# Side-chain substitutions in a nanobody against a phage baseplate plug protein

The starting design was a nanobody (VHH) of 124 residues with no reliably predicted position on its target, a phage baseplate plug family protein from Pseudacidovorax. All structures and effects described here came from computational prediction, not measurement, and real binding may differ.

Target sequence: MIQTIPLLAIANQKLSVTLNGQDVDLAFRQLTTGLYADISLGGKAIAVGTACLDRVKLVRHKYLGLKGDLYFVDTQGKEDPQHTGLGARWTLVYDLEA

Starting nanobody: QVQLVESGGGLVQAGGSLRLSCAASERTFSINVMGWFRQAPGKEREFVAAIILYIGYADYADSVKGRFTISRDNNKNTISLQMNSLKPEDTAVYYCAAETSRRSGGRVEGTWHWGQGTQVTVSS

Co-folded model of the target and the binder:
């Protein structure tokens, strides 16, 4: 089961979302070297300063407690996400089966 | 208000094929994901397949991988499910589903919408 998470095309943003009954906080920051994410589950950090890469899981480790995972998908190729295309070219996906 | 209309269900022999279709009637909400769930008698509704409409990225339940193919057509609000190598265990009511998401300030809310279902019966 997959779900999309709408993002704004801005350099810095924070949002909360409930994913399969899990309260997740997301923060994204655009730096010169790429887009980076901080992810918390129920108030506990499970990814800090993780580089956002095309089709690469953000949390990666099931022992951190997240059911499923998150990743970006480039709708136009295989390039890594940049803030100018968030919510359009680059779609953030929650995938319960990941 | 998203309205979903399934079609293509029916009776088929084991090993046969069916193609389901689903059209969404919506002009005011963006539909991000569409997919199929199924419910057999006495069982809970289970995930079958889903596709992200704008990019064509698809996901499948393990029980149908390699046999079922979800696709979007040229209309972004229409999907199909090609079901090949059908088994009696695939007998169920198949529900089309669509996901819409809304961002309000710092919160994202997802809402799932459901069709009426179409019966698929696979006889041995």

Residues are numbered sequentially along each chain, not by an antibody scheme. Each design was made from, and compared with, the best one so far, called the template.

## p.Ile55Thr/p.Arg103Ser

Putting threonine at CDR2 position 55 and serine at CDR3 position 103 was expected to reduce affinity. Both side chains became smaller, but neither design had a dependable pose, so contacts offered no explanation.

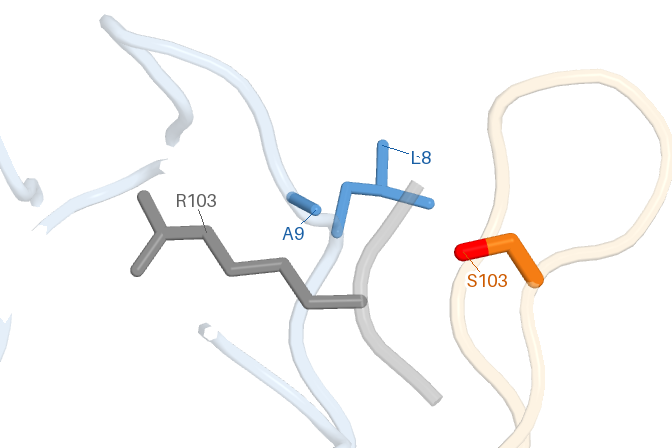
The p.Arg103Ser substitution near target Leu8 and Ala9, with the old binder laid onto the new pose (old side chain gray, new one orange, target residues blue). Each close-up shows one of several predicted models, with close polar atoms joined by dashes; only those that persist from model to model count as bonds in the text.

## p.Arg103Leu/p.Val108Leu

Leucines at CDR3 positions 103 and 108 lowered the predicted affinity. The loop traded a positive charge for hydrophobic surface, and its placement remained uncertain.

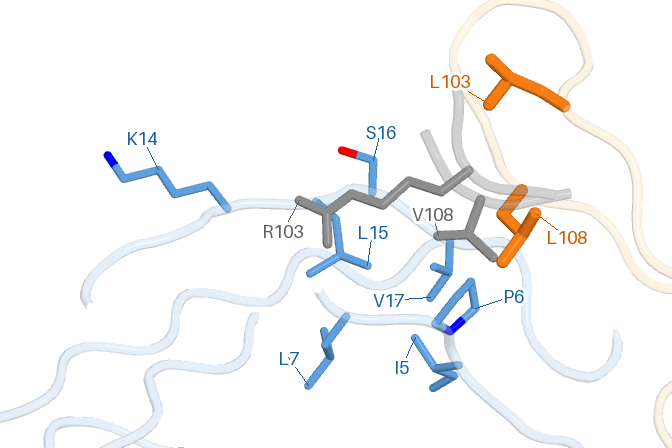
The p.Arg103Leu/p.Val108Leu pair with target Ile5 to Leu7 and Lys14 to Val17.

## p.Val108Lys

Lysine alone at position 108 was also expected to reduce affinity. A long, charged side chain replaced a compact, hydrophobic one, again without a pose that could explain the result.

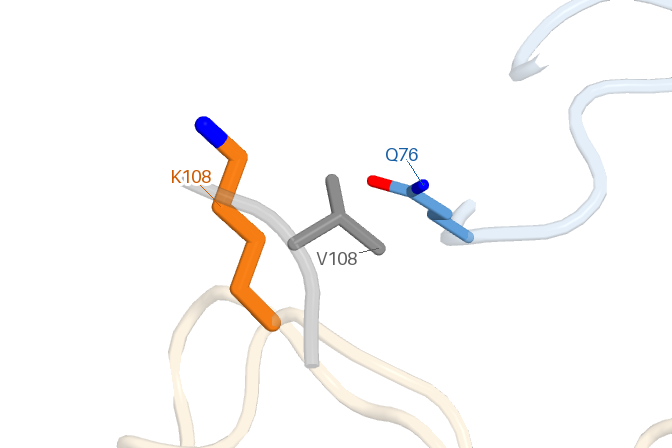
The p.Val108Lys substitution near target Gln76, with the old binder laid onto the new pose.

## p.Ala58Thr/p.Gly110Tyr

Threonine at CDR2 position 58, combined with tyrosine at CDR3 position 110, was expected to enhance affinity. A defined pose emerged. Tyr110 hydrogen-bonded to the backbone of target Thr4 and lay against target Val17, while Thr58 only grazed target Ile2. Tyrosine offers both a ring for packing and a hydroxyl for bonding, although the two substitutions were not tested separately. This design became the template.

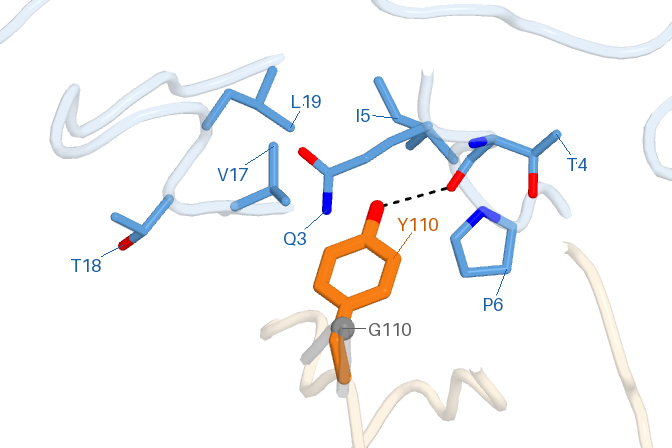
The p.Gly110Tyr substitution with target Gln3 to Pro6 and Val17 to Leu19.

## p.Arg103Tyr/p.Val108Thr

Predicted affinity fell sharply with tyrosine at 103 and threonine at 108. In the template, Arg103 had rested against target Pro6, Leu8 and Leu15, and had hydrogen-bonded to target Gln13 and the backbone of Pro6 and Lys14. Binder Val108 had covered target Pro6 and Val17 and made a main-chain hydrogen bond with Ser16. The variant could no longer be placed reliably, and either substitution might have been responsible.

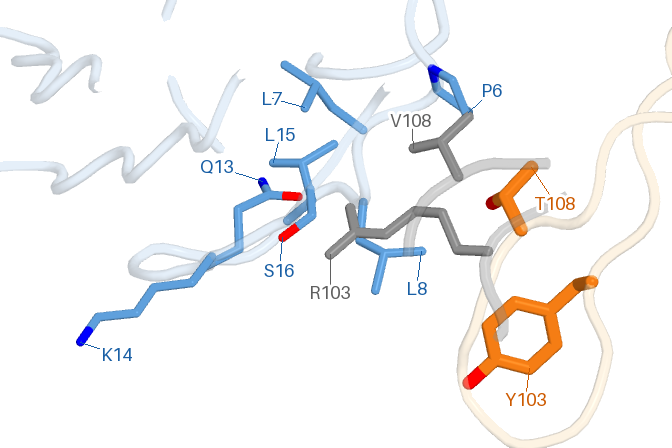
The p.Arg103Tyr/p.Val108Thr variant laid onto the earlier design's pose, with target Pro6 to Leu8 and Gln13 to Ser16.

## p.Arg103Lys

Lysine at 103 was expected to reduce affinity greatly. Although the charge was preserved, the defined pose disappeared. Arginine's flat guanidinium group can donate hydrogen bonds to several spaced acceptors at once, which lysine's single amino group probably could not reproduce.

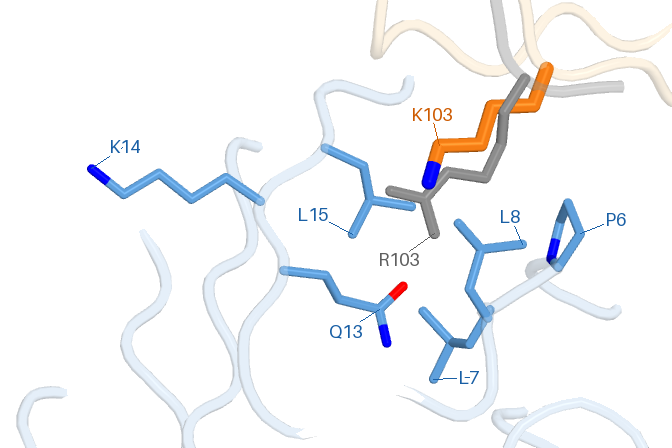
The p.Arg103Lys substitution with target Pro6 to Leu8 and Gln13 to Leu15.

## p.Asn32Pro/p.Tyr57Leu

Proline at CDR1 position 32 and leucine at CDR2 position 57 were expected to enhance affinity substantially. Pro32 kept the packing against target Thr4 but gave up the asparagine's hydrogen bond to it. Leu57 touched target Ile2, whereas the tyrosine had also reached Tyr71 and Val73. Fewer contacts did not explain the gain; proline may have stiffened CDR1, or leucine may have fitted more easily. Both were carried into the new template.

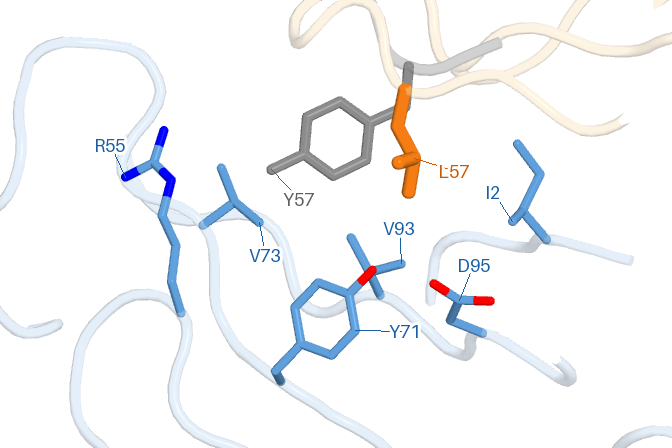
The p.Tyr57Leu substitution with target Ile2, Tyr71, Val73 and Val93 among the surrounding residues.

## p.Tyr54Lys/p.Tyr110Leu

With lysine at CDR2 position 54 and leucine at 110, predicted affinity was essentially unchanged. Tyr54 had only skimmed target Thr75 and Thr91, whereas Lys54 settled against Thr75 and hydrogen-bonded to the backbone of Ala88. Leu110 still packed against target Gln3 and Val17 but lacked a hydroxyl for the Thr4 backbone.

Elsewhere, binder Glu99 formed hydrogen bonds to target Thr4, and binder Asp59 came near the like-charged target Asp95. Binder Leu57 left target Ile2, and Arg103 lost its packing on Pro6 and its bond to Gln13. Gains and losses may have cancelled, and the template was retained.

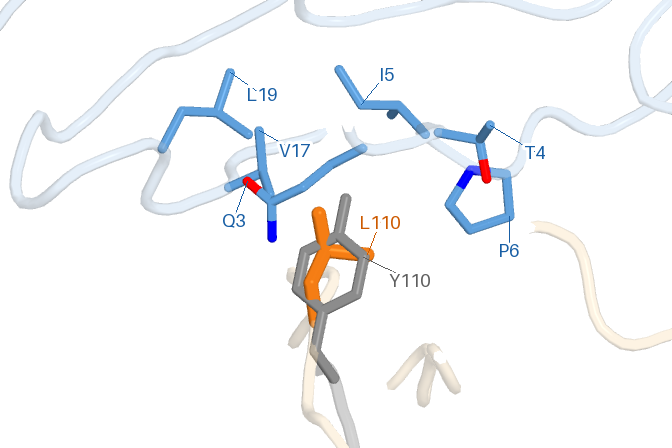
The p.Tyr110Leu substitution with target Gln3 to Pro6, Val17 and Leu19.

## p.Arg107Leu

Replacing CDR3 Arg107 with leucine was expected to reduce affinity. The arginine had made only glancing contact with target Ser16 and Thr18, and leucine packed more closely against Ser16, so contacts did not account for the loss. A hydrophobic side chain may have been ill-suited to these polar neighbours.

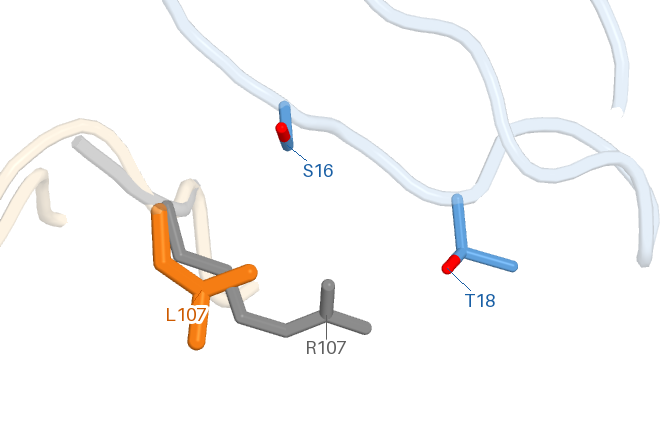
The p.Arg107Leu substitution beside target Ser16 and Thr18.

## p.Ile52Trp

Tryptophan at CDR2 position 52 weakened predicted binding. Isoleucine had bridged target Ile2, Thr4 and Val93; tryptophan touched only Ile2, though it added a hydrogen bond to that residue's backbone. Binder Ile55 shifted from target Thr75 toward Val93, Leu57 lost Ile2, and Asp59 lost its bond to the backbone of target Met1. The large ring probably disturbed the fit of the surrounding loop.

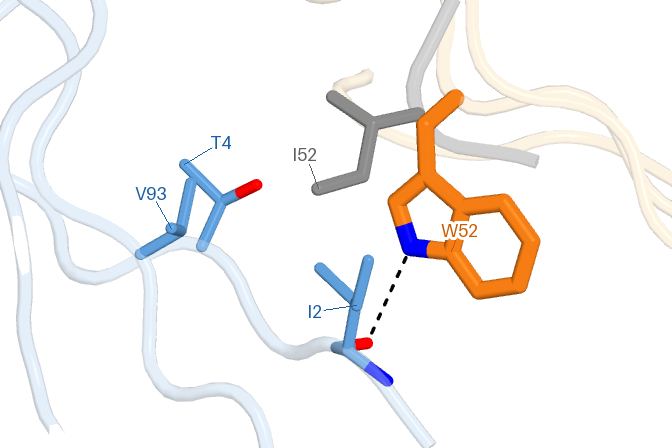
The p.Ile52Trp substitution with target Ile2, Thr4 and Val93.

## p.Ile55Leu/p.Leu57Asn

A large drop in affinity was expected for leucine at 55 paired with asparagine at 57. Ile55 had lain against target Val73 and Thr75, and Leu57 against Ile2, but the variant had no dependable pose. Altered branching at one position, or a polar amide at the other, could have spoiled this largely hydrophobic contact.

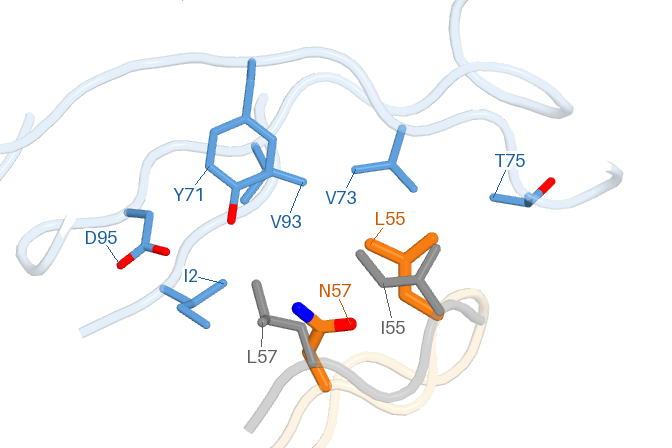
The p.Ile55Leu/p.Leu57Asn pair with target Ile2, Tyr71, Val73, Thr75, Val93 and Asp95.

## p.Tyr54Lys

On its own, lysine at 54 was expected to enhance affinity. In place of the tyrosine's faint contacts, it again lay along target Thr75 and bonded to the backbone of Ala88, while binder Ile55 lost contact with Thr75. A flexible chain ending in a hydrogen-bond donor appeared to suit this target loop. The result also suggested that Leu110 had offset the benefit in the earlier pair. This design became the template.

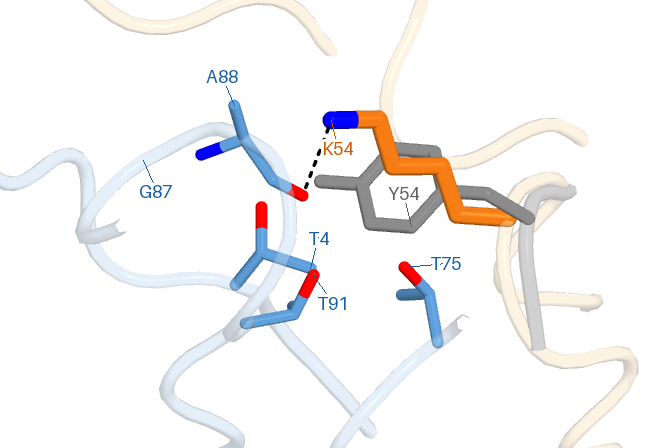
The p.Tyr54Lys substitution with target Thr4, Thr75, Gly87, Ala88 and Thr91.

## p.Ile55Leu/p.Val108Trp

Leucine at 55 with tryptophan at 108 was expected to reduce affinity severely. Ile55 had touched target Val73, and Val108 had sat against target Pro6 and Val17, its backbone bonded to Ser16. No reliable pose remained. Tryptophan may have been too bulky for such a close approach, but Leu55 had now appeared in two designs that lost their pose and could also have contributed.

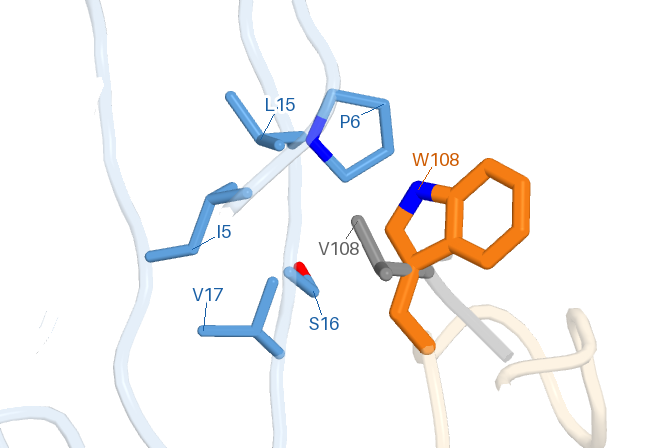
The p.Val108Trp substitution with target Ile5, Pro6 and Leu15 to Val17.

## p.Asp59Gly/p.Arg103Lys

Glycine at CDR2 position 59 plus lysine at 103 lowered the expected affinity. Asp59 had bonded to the backbone of target Met1 and packed against Met1 and Ile2; glycine merely brushed Ile2. Lys103 stayed loosely near target Pro6, Leu8 and Gln13, with none of arginine's hydrogen bonds. Binder Phe47 met target Met1, Ile55 regained Thr75, and Leu57 moved from Ile2 to Tyr71, apparently without making up for those losses.

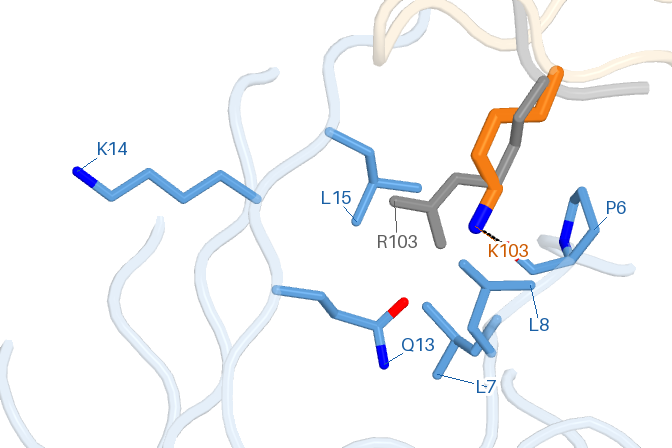
The p.Arg103Lys substitution with target Pro6 to Leu8 and Gln13 to Leu15.

## p.Ile52Asn/p.Arg103Met

Asparagine at 52 and methionine at 103 were expected to reduce affinity markedly. Asn52 exchanged isoleucine's packing for a hydrogen bond to target Thr4. Met103 still lay against target Pro6 and Leu15 but made no hydrogen bonds. Binder Lys54 left target Thr75 and Ala88 for Thr91, and Asp59 stopped packing against Ile2. New contacts from binder Ile55 to target Thr91 and from Trp112 to Met1 evidently did not compensate.

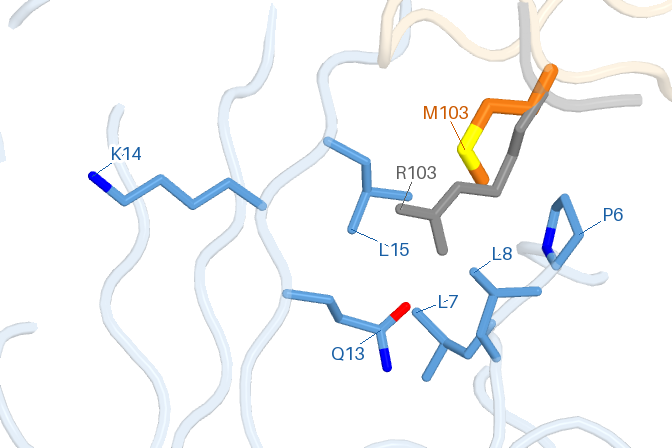
The p.Arg103Met substitution with target Pro6 to Leu8 and Gln13 to Leu15.

## p.Arg103Gly

Removing the side chain at 103 caused a steep fall in predicted affinity. Glycine made no lasting contact with the target, and the only gain elsewhere was binder Ile55 against target Thr75. This single substitution pointed to arginine's combination of packing and hydrogen bonds as an anchor of the modelled interface.

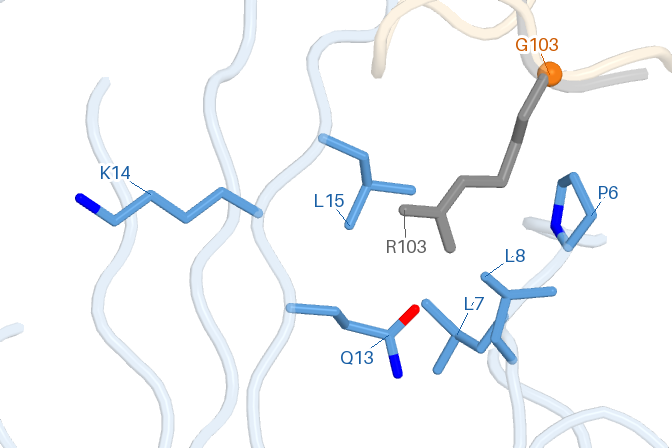
The p.Arg103Gly substitution with target Pro6 to Leu8 and Gln13 to Leu15.

## p.Lys54Thr/p.Ile55Ser

For threonine at 54 and serine at 55, the expected affinity was much lower. Thr54 lost the bond to target Ala88 and only grazed Thr75 and Thr91, while Ser55 scarcely reached target Val73 and Thr75. Binder Leu57 slid from target Ile2 to Tyr71 and Val93, and Tyr110 lost Gln3. The shortened side chains probably left this surface poorly covered.

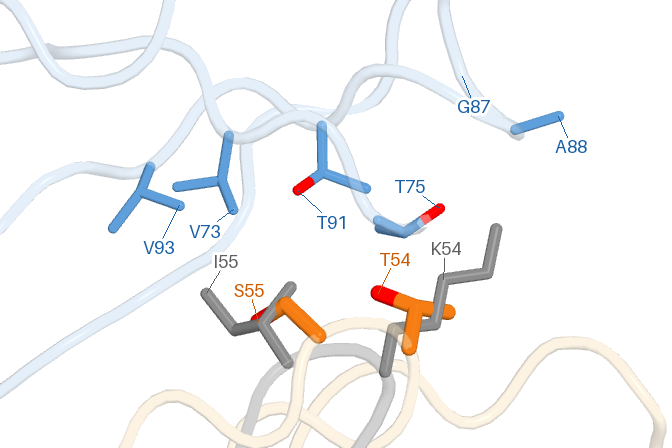
The p.Lys54Thr/p.Ile55Ser pair with target Val73, Thr75, Gly87, Ala88, Thr91 and Val93.

## p.Arg107Glu/p.Tyr110Ser

Glutamate at 107 together with serine at 110 was expected to reduce affinity strongly. Glu107 reversed the charge but, like arginine, hardly touched the target. Ser110 lost the packing against target Val17 and the bond to the Thr4 backbone, keeping only faint contact with Gln3. Binder Glu99 lost its hydrogen bond to target Gln3, Leu57 moved from Ile2 to Tyr71, and Phe47 and Ile55 picked up target Met1 and Thr75, respectively.

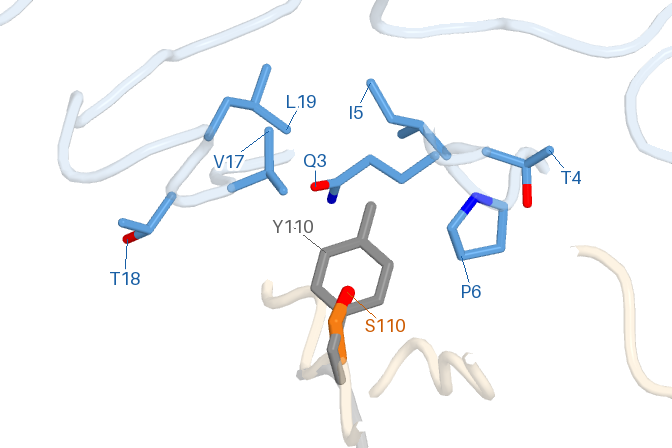
The p.Tyr110Ser substitution with target Gln3 to Pro6 and Val17 to Leu19.

## p.Tyr110Ser

Serine at 110 alone brought a large loss of predicted affinity, so the charge reversal was not needed to explain the preceding result. Serine again only brushed target Gln3. Binder Glu99 lost its bond to Gln3, Arg103 its packing on target Pro6, and Leu57 its contact with Ile2. Binder Gly106 gained a backbone bond to target Ser16, while Ile55 and Leu57 met Thr75 and Tyr71. Since leucine had seemed less costly here, bulk probably mattered as well as a hydroxyl long enough in reach.

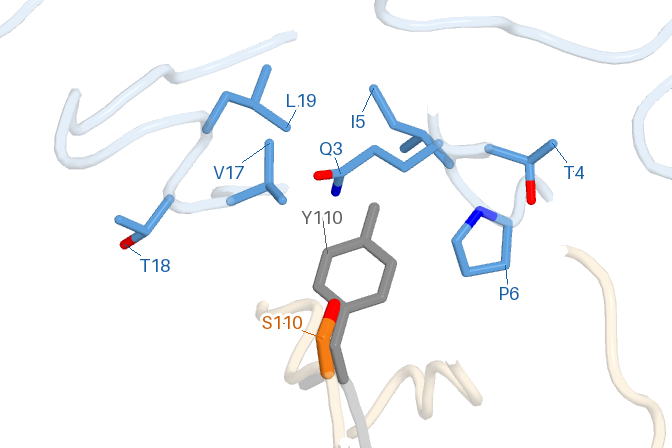
The p.Tyr110Ser substitution with target Gln3 to Pro6 and Val17 to Leu19.

## The best design

The best design was p.Asn32Pro/p.Tyr54Lys/p.Tyr57Leu/p.Ala58Thr/p.Gly110Tyr. It had a confidently modelled interface and was expected to bind far more tightly than the starting nanobody.

Its sequence: QVQLVESGGGLVQAGGSLRLSCAASERTFSIPVMGWFRQAPGKEREFVAAIILKIGLTDYADSVKGRFTISRDNNKNTISLQMNSLKPEDTAVYYCAAETSRRSGGRVEYTWHWGQGTQVTVSS

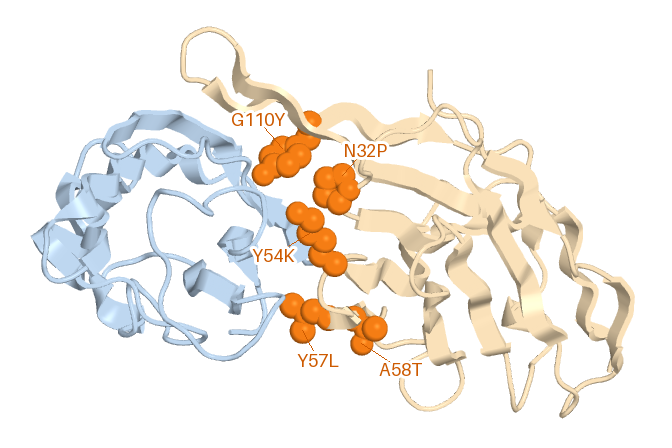
The whole final complex, with the target pale blue, the binder pale orange and the side chains that differ from the start as orange spheres.

## What the predictions favored

In CDR3, the predictions favored side chains that both packed and hydrogen-bonded to exposed target backbone. Arg103 did so around target Pro6 and Lys14, and Tyr110 at Thr4 and Val17. Binder Gly106 and Val108 bonded backbone to backbone with target Ser16, the compact valine also covering Pro6 and Val17. Binder Glu99 and Ser101 added contacts to target Gln3 and Pro6.

In CDR2, they favored moderately sized aliphatic residues, Ile52, Ile55 and Leu57, over target Ile2, Val73 and Val93. Around these, binder Lys54 reached the backbone of target Ala88, Asp59 bonded to that of Met1, and CDR1 Pro32 rested on Thr4.

The clearest changes to avoid were any tested replacement of Arg103, even lysine, along with serine at 110, tryptophan at 52 and leucine at 107. Polar residues at 52, 55 and 57, and replacements for Val108, also fared poorly, though that evidence came from paired substitutions or designs with uncertain poses.